# A minibinder for the C-deglycosylation enzyme beta subunit

The target was the beta subunit of a C-deglycosylation enzyme from Bacillota.

Target sequence: MTFVMKLPFVDTVVDNSLVNTLVNGKKLGYEFQIRLSYYRGHYLSCIEELTIVVDGEEVKANDINFCLNGKEFTMGQIPYLISEFWNCNEAATIKVYLPGGLEDGEHNIDVTLLLRNAYMYIPGNTEKHNYAVLDSCGSKTLTLRNEERRED

Starting binder: EIEVYIKKKEKNIEITVYLFDPDIDGVKMEASATIDDDDDSEEEIDKTLKKLKKFAKKEFKEVLEFKKENQ

This is the structural model for those sequences.
């Protein structure tokens, strides 16, 4: 048995958050925002899976930076971030490296976001851990905002 | 309040419970468990549903208490 819970309090993918990332006038990639759909926050090390699919293609983990609390982290750092807390009231920014950025128009974004709830012990619940699984997955079609940049 | 849904997929059974408080708008929770065994006995379904309800009710009580404290 694998116990999974979902609290549909907010959309995981944030409305109107998709923009290309510009550095010195060059499009180095794109970014969008995601939230935890839960009643309380979690440490980043509790993330068991974070997978991004854009327009049906999975984004490579090596092309993703997870941005929170004024810091940028690689996906490889996430399991070790035992002191970085993700408030459920704050959006994280997903920055994706892609030379040239995204084309204008609509893009489908599918987020798989699964966390362990370290305070809800369920022996043998998963092959990897003995805790409840929080399902904060979400999907949304976002229109690229080409003439604005996210604040630095 | 608890609603129970059991969905039979190919060789898997997904049991879903939906918890809500009729007196508190916007506070709801969904929890699920999957039985992956090809031999989906009635005993295994009942055992899984009992565990699912136990864990879901416990967590939903915490959710309700949290919402009261953070009105």
């Amino acid at each position: 048995m694998t116990f999974v819970m979902k609290l549909p309090f907010v959309d995981t993918v944030v409305d109107n958050s998709l923009v290309n990332t510009l550095v010195n006038g060059k499009k180095l990639g794109y970014e969008f925002q995601i939230r935890l759909s839960y009643y309380r926050g979690h440490y980043l090390s509790c993330i068991e899976e974070l997978t991004i699919v854009v327009d049906g293609e999975e984004v490579k983990a090596n092309d993703i930076n997870f941005c929170l609390n004024g810091k940028e982290f690689t996906m490889g750092q996430i399991p070790y971030l035992i002191s970085e807390f993700w408030n459920c009231n704050e959006a994280a920014t997903i920055k994706v490296y892609l030379p040239g950025g995204l084309e204008d128009g609509e893009h489908n974004i599918d987020v798989t976001l699964l966390l362990r709830n370290a305070y809800m012990y369920i022996p043998g619940n998963t092959e990897k851990h003995n805790y409840a699984v929080l399902d904060s997955c979400g999907s949304k079609t976002l229109t690229l905002r080409n003439e604005e940049r996210r604040e630095d | 309040e608890i609603e129970v849904y059991i969905k039979k997929k190919e060789k898997n059974i997904e049991i879903t419970v939906y918890l809500f408080d009729p007196d508190i708008d916007g506070v709801k929770m969904e929890a699920s468990a999957t039985i992956d065994d090809d031999d989906d006995s009635e005993e295994e379904i009942d055992k899984t549903l009992k565990k699912l309800k136990k864990f879901a009710k416990k967590e939903f009580k915490e959710v309700l208490e949290f919402k009261k404290e953070n009105q």

All structures and binding changes described here were computed, not measured.

## The helix opposite target Tyr39

Trial 1 tested A56I, E59T and V63W. The verdict was a large predicted loss. In the starting binder's helix, Ala56 grazed target Phe3, Val63 lay against target Leu7 and Tyr39, and Glu59 hydrogen-bonded to target Tyr38 and Tyr39. The variant could not be placed reliably, so its contacts were unknown.

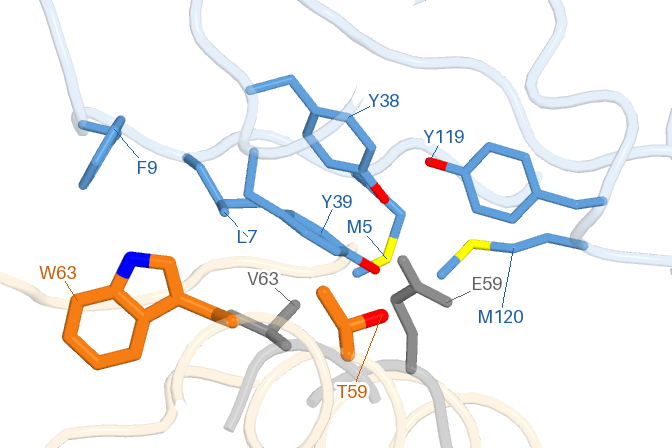
E59T and V63W near target Leu7, Tyr38 and Tyr39, with old side chains gray, new ones orange and target residues blue. The close-ups each come from a single predicted structure, whose polar contacts are dashed; the description keeps to bonds found in a majority of the models.

In trial 2, incorporating E59V, V63Y and F66V was predicted to reduce affinity. Tyr63 added a contact with target Phe9, and Val66 still touched target Tyr39. Val59 kept its packing on target Met5 and Met120 but could not hydrogen-bond to the tyrosines, a plausible cost.

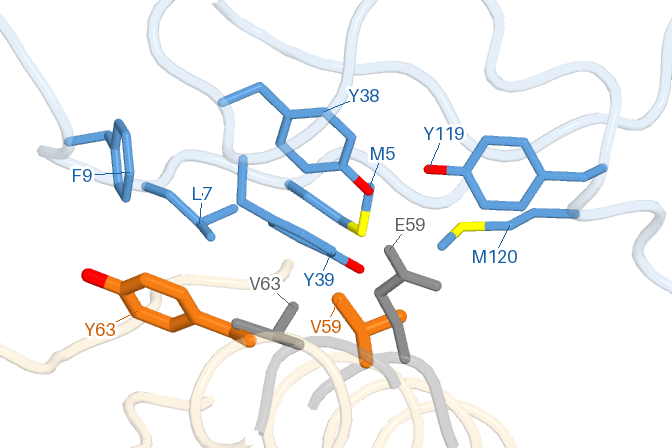
E59V and V63Y near target Phe9, Tyr38 and Tyr39.

Trial 3's variant, with I24V and F66W, was predicted to associate more readily than the starting design and became the current lead. Binder position 24, in a loop, made no lasting contact in either form. Phe66 had packed on target Tyr39, whereas the larger Trp66 also reached target Phe9, suggesting that it helped by spanning both rings. Binder Glu59 also gained contact with target Tyr119.

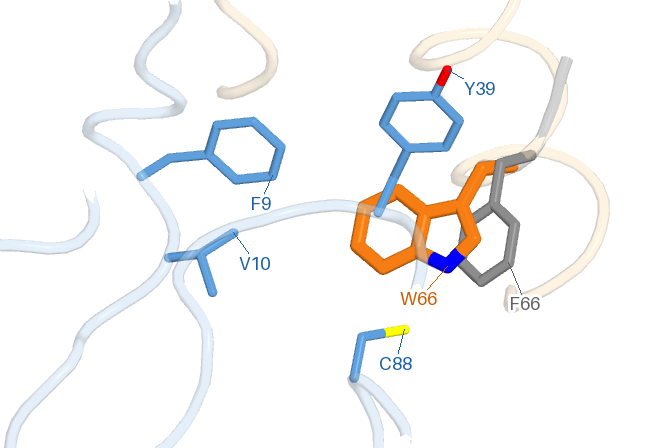
F66W near target Phe9 and Tyr39, with the old binder laid onto the new pose.

With E62H and W66N in trial 4, predicted affinity went down. His62 lay against target Tyr39 as Glu62 had. The small, polar Asn66 kept target Tyr39 but lost Phe9, probably undoing the tryptophan's benefit.

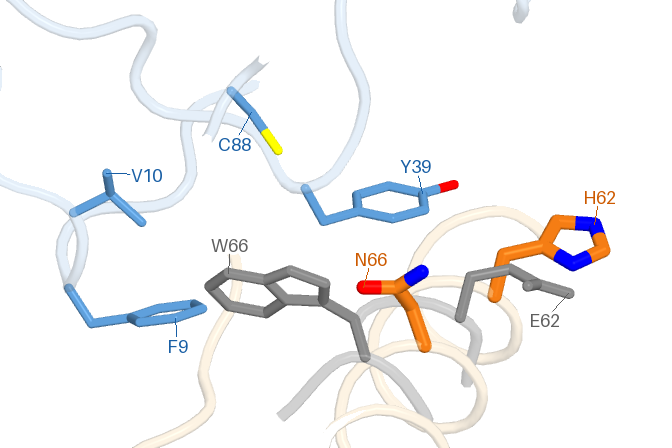
W66N and E62H near target Phe9 and Tyr39.

## Along the helix and its neighboring strand

For L52P, F55I and E62F in trial 5, the takeaway was that modelled binding deteriorated. Pro52 kept target Phe3 and added Met1, but proline tends to disrupt helices. Ile55 exchanged target Phe3 for Met5, while Phe62 still touched target Tyr39. Either a strained helix or the missing ring at 55 could have been responsible.

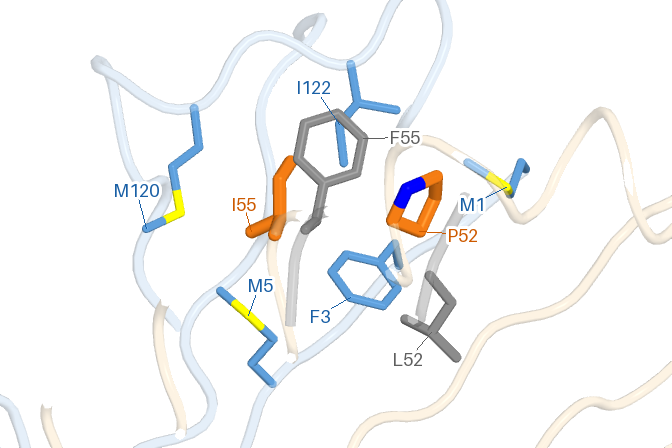
F55I and L52P near target Met1, Phe3 and Met5.

Trial 6, W66I alone, greatly weakened predicted affinity. Isoleucine retained target Tyr39 but not Phe9. This single mutation showed that position 66 mattered, and suggested that a hydrophobic side chain also needed breadth to cover both rings.

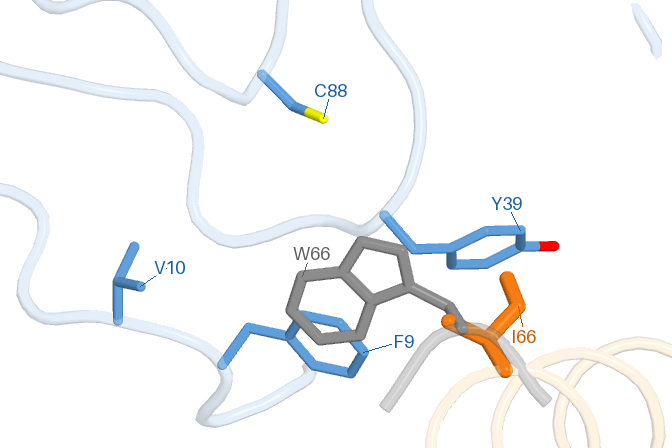
W66I near target Phe9 and Tyr39.

Trial 7 combined S32W and E59F, and the verdict was a predicted loss. On the binder's third strand, Trp32 kept the backbone hydrogen bond to target Val4 and added packing on target Val4, Lys6 and Asp135. Phe59 gave up the hydrogen bonds to target Tyr38, Tyr39 and Tyr119. The extra packing apparently could not replace that polar network.

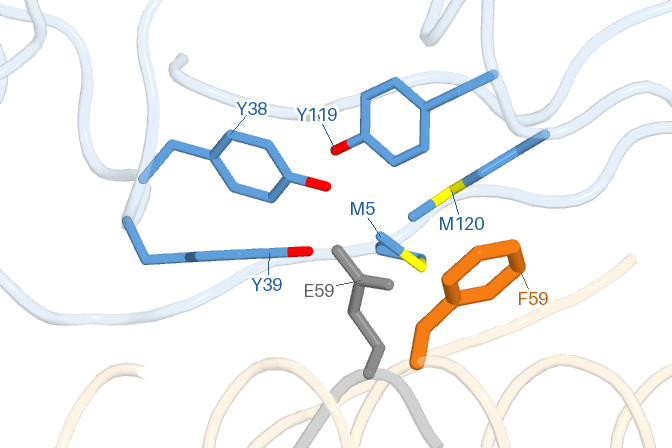
E59F near target Tyr38, Tyr39 and Tyr119.

Incorporating A33D in trial 8 was predicted to leave affinity about the same. Like alanine, Asp33 touched target Phe3, and it added a hydrogen bond to the backbone of target Thr2. Binder Thr48 and Lys51 lost contacts with target Met1 and Phe3, respectively, perhaps offsetting this. The mutation was not kept.

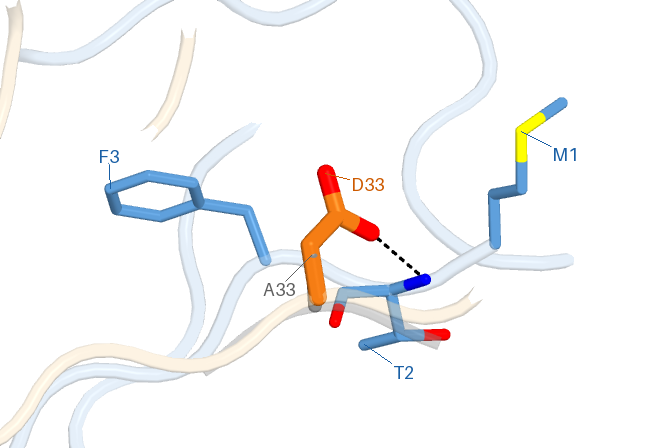
A33D near target Thr2 and Phe3.

Trial 9's variant, with G26M, F55V and E59M, was predicted to associate far less readily than the current lead. Loop position 26 only brushed target Phe9 either way. The smaller Val55 lost target Ile122, and Met59 packed on target Tyr38 and Tyr39 without hydrogen-bonding to them. Both changes may have hurt.

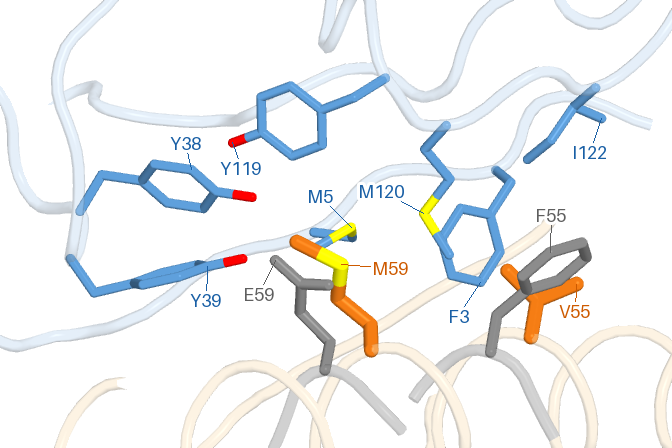
E59M and F55V near target Tyr38, Tyr39 and Ile122.

Predicted affinity for L52I, in trial 10, stayed about the same. Both side chains packed on target Phe3, so this helix position seemed to tolerate either shape. The current lead kept leucine.

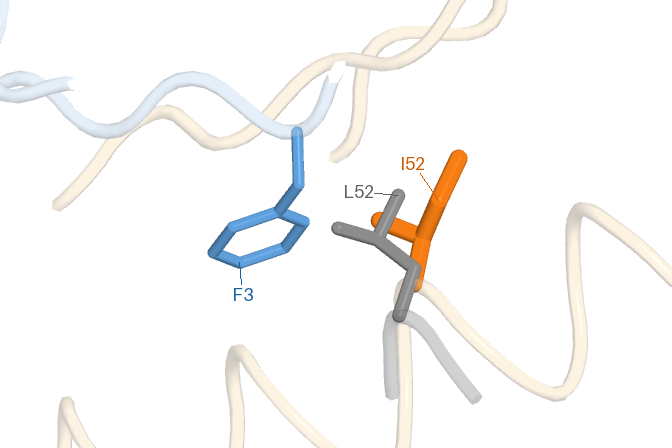
L52I beside target Phe3.

## The binder loop facing target Phe9

The takeaway for G26F, A31Y and E62F in trial 11 was a sharp deterioration in modelled binding. Phe26 lost glycine's faint contact with target Phe9, Tyr31 touched target Met5 just as alanine had, and Phe62 drew away from target Tyr39. Binder Val27 also lost target Phe9. The added bulk may have disturbed the loop and strand.

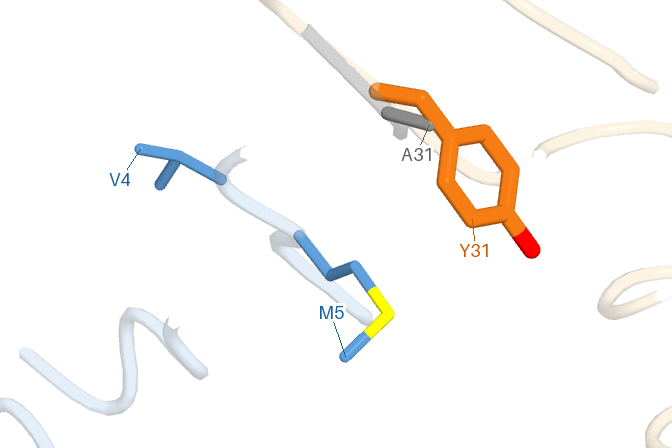
A31Y near target Val4 and Met5.

V27L, in trial 12, improved predicted affinity and joined the current lead. Both residues packed on target Phe9, though the longer leucine may have fitted the ring better. Binder Lys51 gained a hydrogen bond to the backbone of target Pro123, while contacts with target Pro8 disappeared. The contacts alone did not settle why this helped.

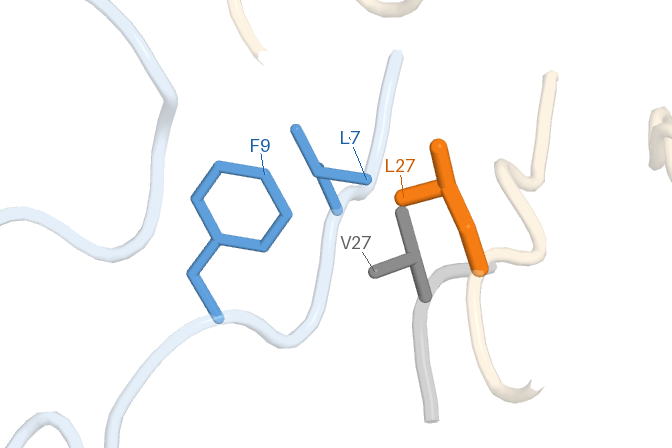
V27L near target Leu7 and Phe9.

## Around target Phe3 and Pro123

Trial 13 brought together T34W, K51F and F55L. The verdict was a large predicted loss. Trp34 packed on target Thr2 and Val4, where threonine had made little contact. Phe51 touched target Ile122 but lost Phe3 and the Pro123 hydrogen bond, and Leu55 lost target Ile122 and Pro123. The binder's hold on this target loop had probably loosened.

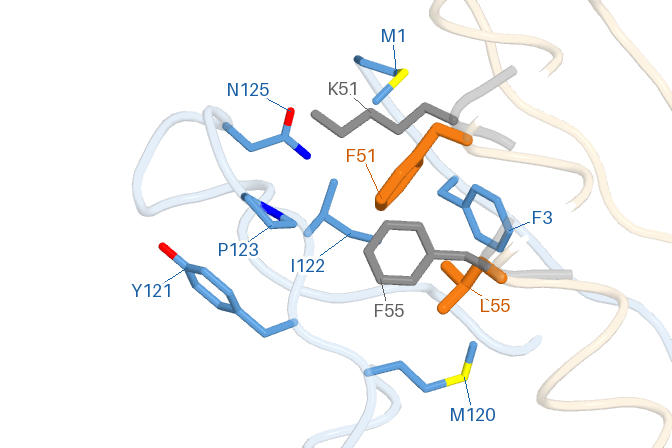
F55L and K51F near target Phe3, Ile122 and Pro123.

In trial 14, incorporating L52I and F55L was predicted to reduce affinity. Ile52 kept target Phe3 and added Met1. Leu55 kept only target Phe3, losing Met120, Ile122 and Pro123. Since L52I alone had been neutral in an earlier lead, removing the phenylalanine was the likelier cause.

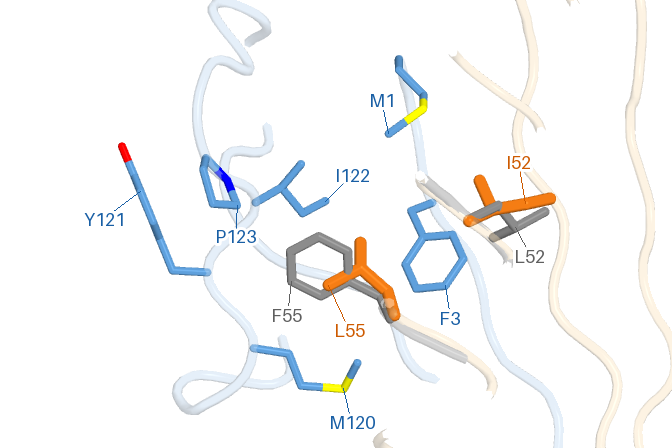
F55L and L52I near target Phe3, Met120 and Ile122.

Trial 15's variant, with N12G and E44K, was predicted to associate far less readily than the current lead. Neither position, on the binder's second strand and helix, made lasting target contact before or after. Binder Lys51 lost its hydrogen bond to target Pro123, but the contacts did not explain so large a drop.

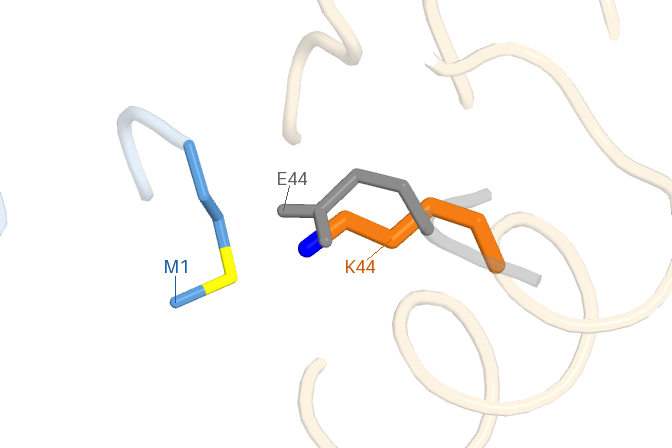
E44K with target Met1.

With L27I and K51E in trial 16, predicted affinity fell steeply. Ile27 still packed on target Phe9, and Glu51 on target Phe3. Unlike lysine, however, glutamate could not donate a hydrogen bond to the backbone of target Pro123. That loss or a poorer fit at 27 may have contributed.

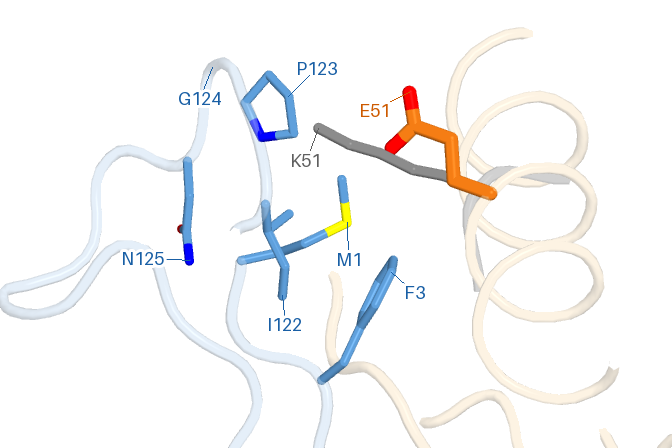
K51E near target Phe3 and Pro123.

## The strand pairing and the Tyr39 patch

For A33T, D38E and E62R in trial 17, the takeaway was that modelled binding improved, and all three entered the current lead. Thr33, a residue well suited to strands, kept target Phe3 and hydrogen-bonded to the backbone of target Thr2. Binder loop position 38 stayed clear of the target. The long Arg62 kept target Tyr39 and added Tyr119, despite lying near the like-charged target Arg40. No single mutation could be credited.

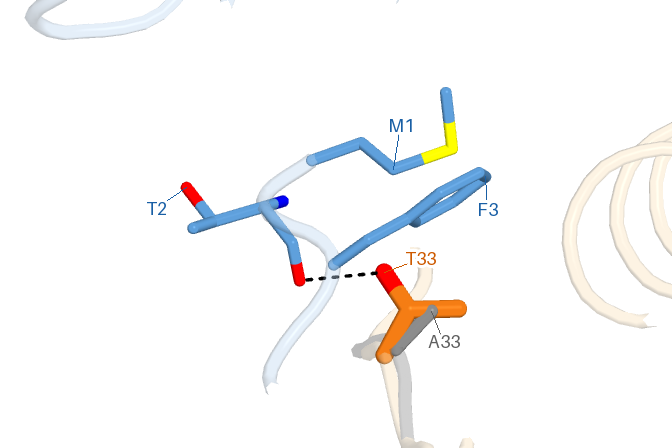
A33T near target Thr2 and Phe3.

K28N, M29D and V63E, in trial 18, greatly weakened predicted affinity. Asn28, like lysine, only skimmed target Leu7 and Pro8. Asp29 kept target Leu7 and added Met5, while Glu63 kept target Leu7 and Tyr39 and added Phe9. Both put negative charge against a largely nonpolar surface, probably at a cost in shedding water. Binder Leu27 also lost target Phe9.

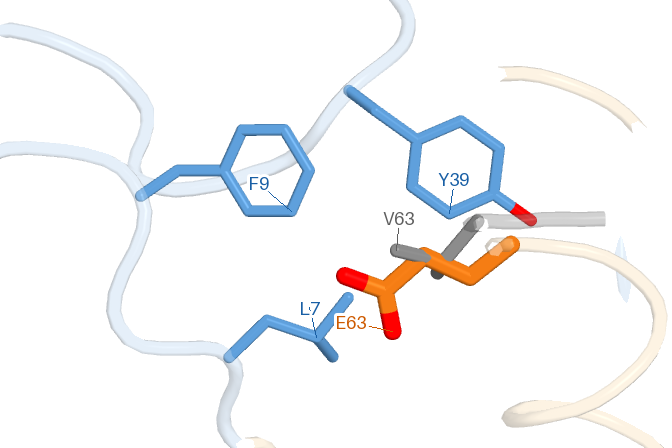
V63E near target Leu7, Phe9 and Tyr39.

## The whole interface

The best design came from trial 17 and carried I24V, V27L, A33T, D38E, E62R and F66W. It was predicted to bind far better than the start, with a confidently modelled interface.

Final binder: EIEVYIKKKEKNIEITVYLFDPDVDGLKMEASTTIDDEDDSEEEIDKTLKKLKKFAKKEFKRVLEWKKENQ

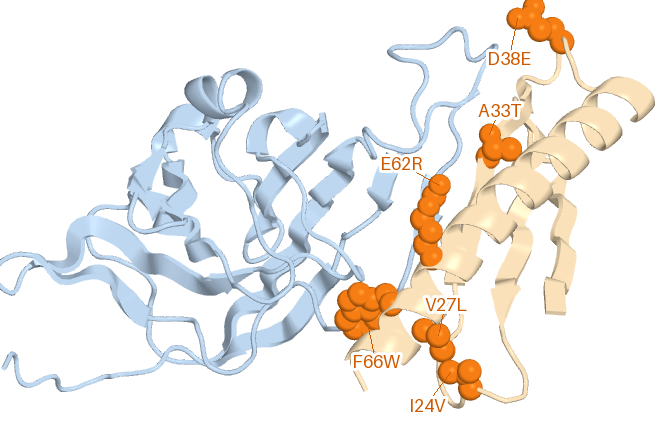
The final complex, with the target pale blue, the binder pale orange and side chains that differ from the start as orange spheres.

The predictions favored a binder strand paired with the target's first residues, with backbone hydrogen bonds from binder Glu30 and Ser32 to target Lys6 and Val4, and Thr33 bonding to target Thr2. Nonpolar binder side chains covered the adjoining surface: Leu27 on target Phe9, Met29 and Val63 on Leu7, Ala31 on Met5, and leucine or isoleucine at 52 on Phe3.

On the binder helix, they favored a broad aromatic at 66 spanning target Phe9 and Tyr39, phenylalanine at 55 bridging target Phe3 and Ile122, and glutamate at 59 hydrogen-bonding to three target tyrosines. Lys51 supplied a donor for the target backbone, and Arg62 was accommodated beside the tyrosines.

They disfavored smaller side chains at 55 or 66, losing the hydrogen bonds at 51 or 59, acids at 29 and 63, proline in the helix, and bulk at 26 and 31. Apart from position 66, those warnings rested on combined mutations and were less certain.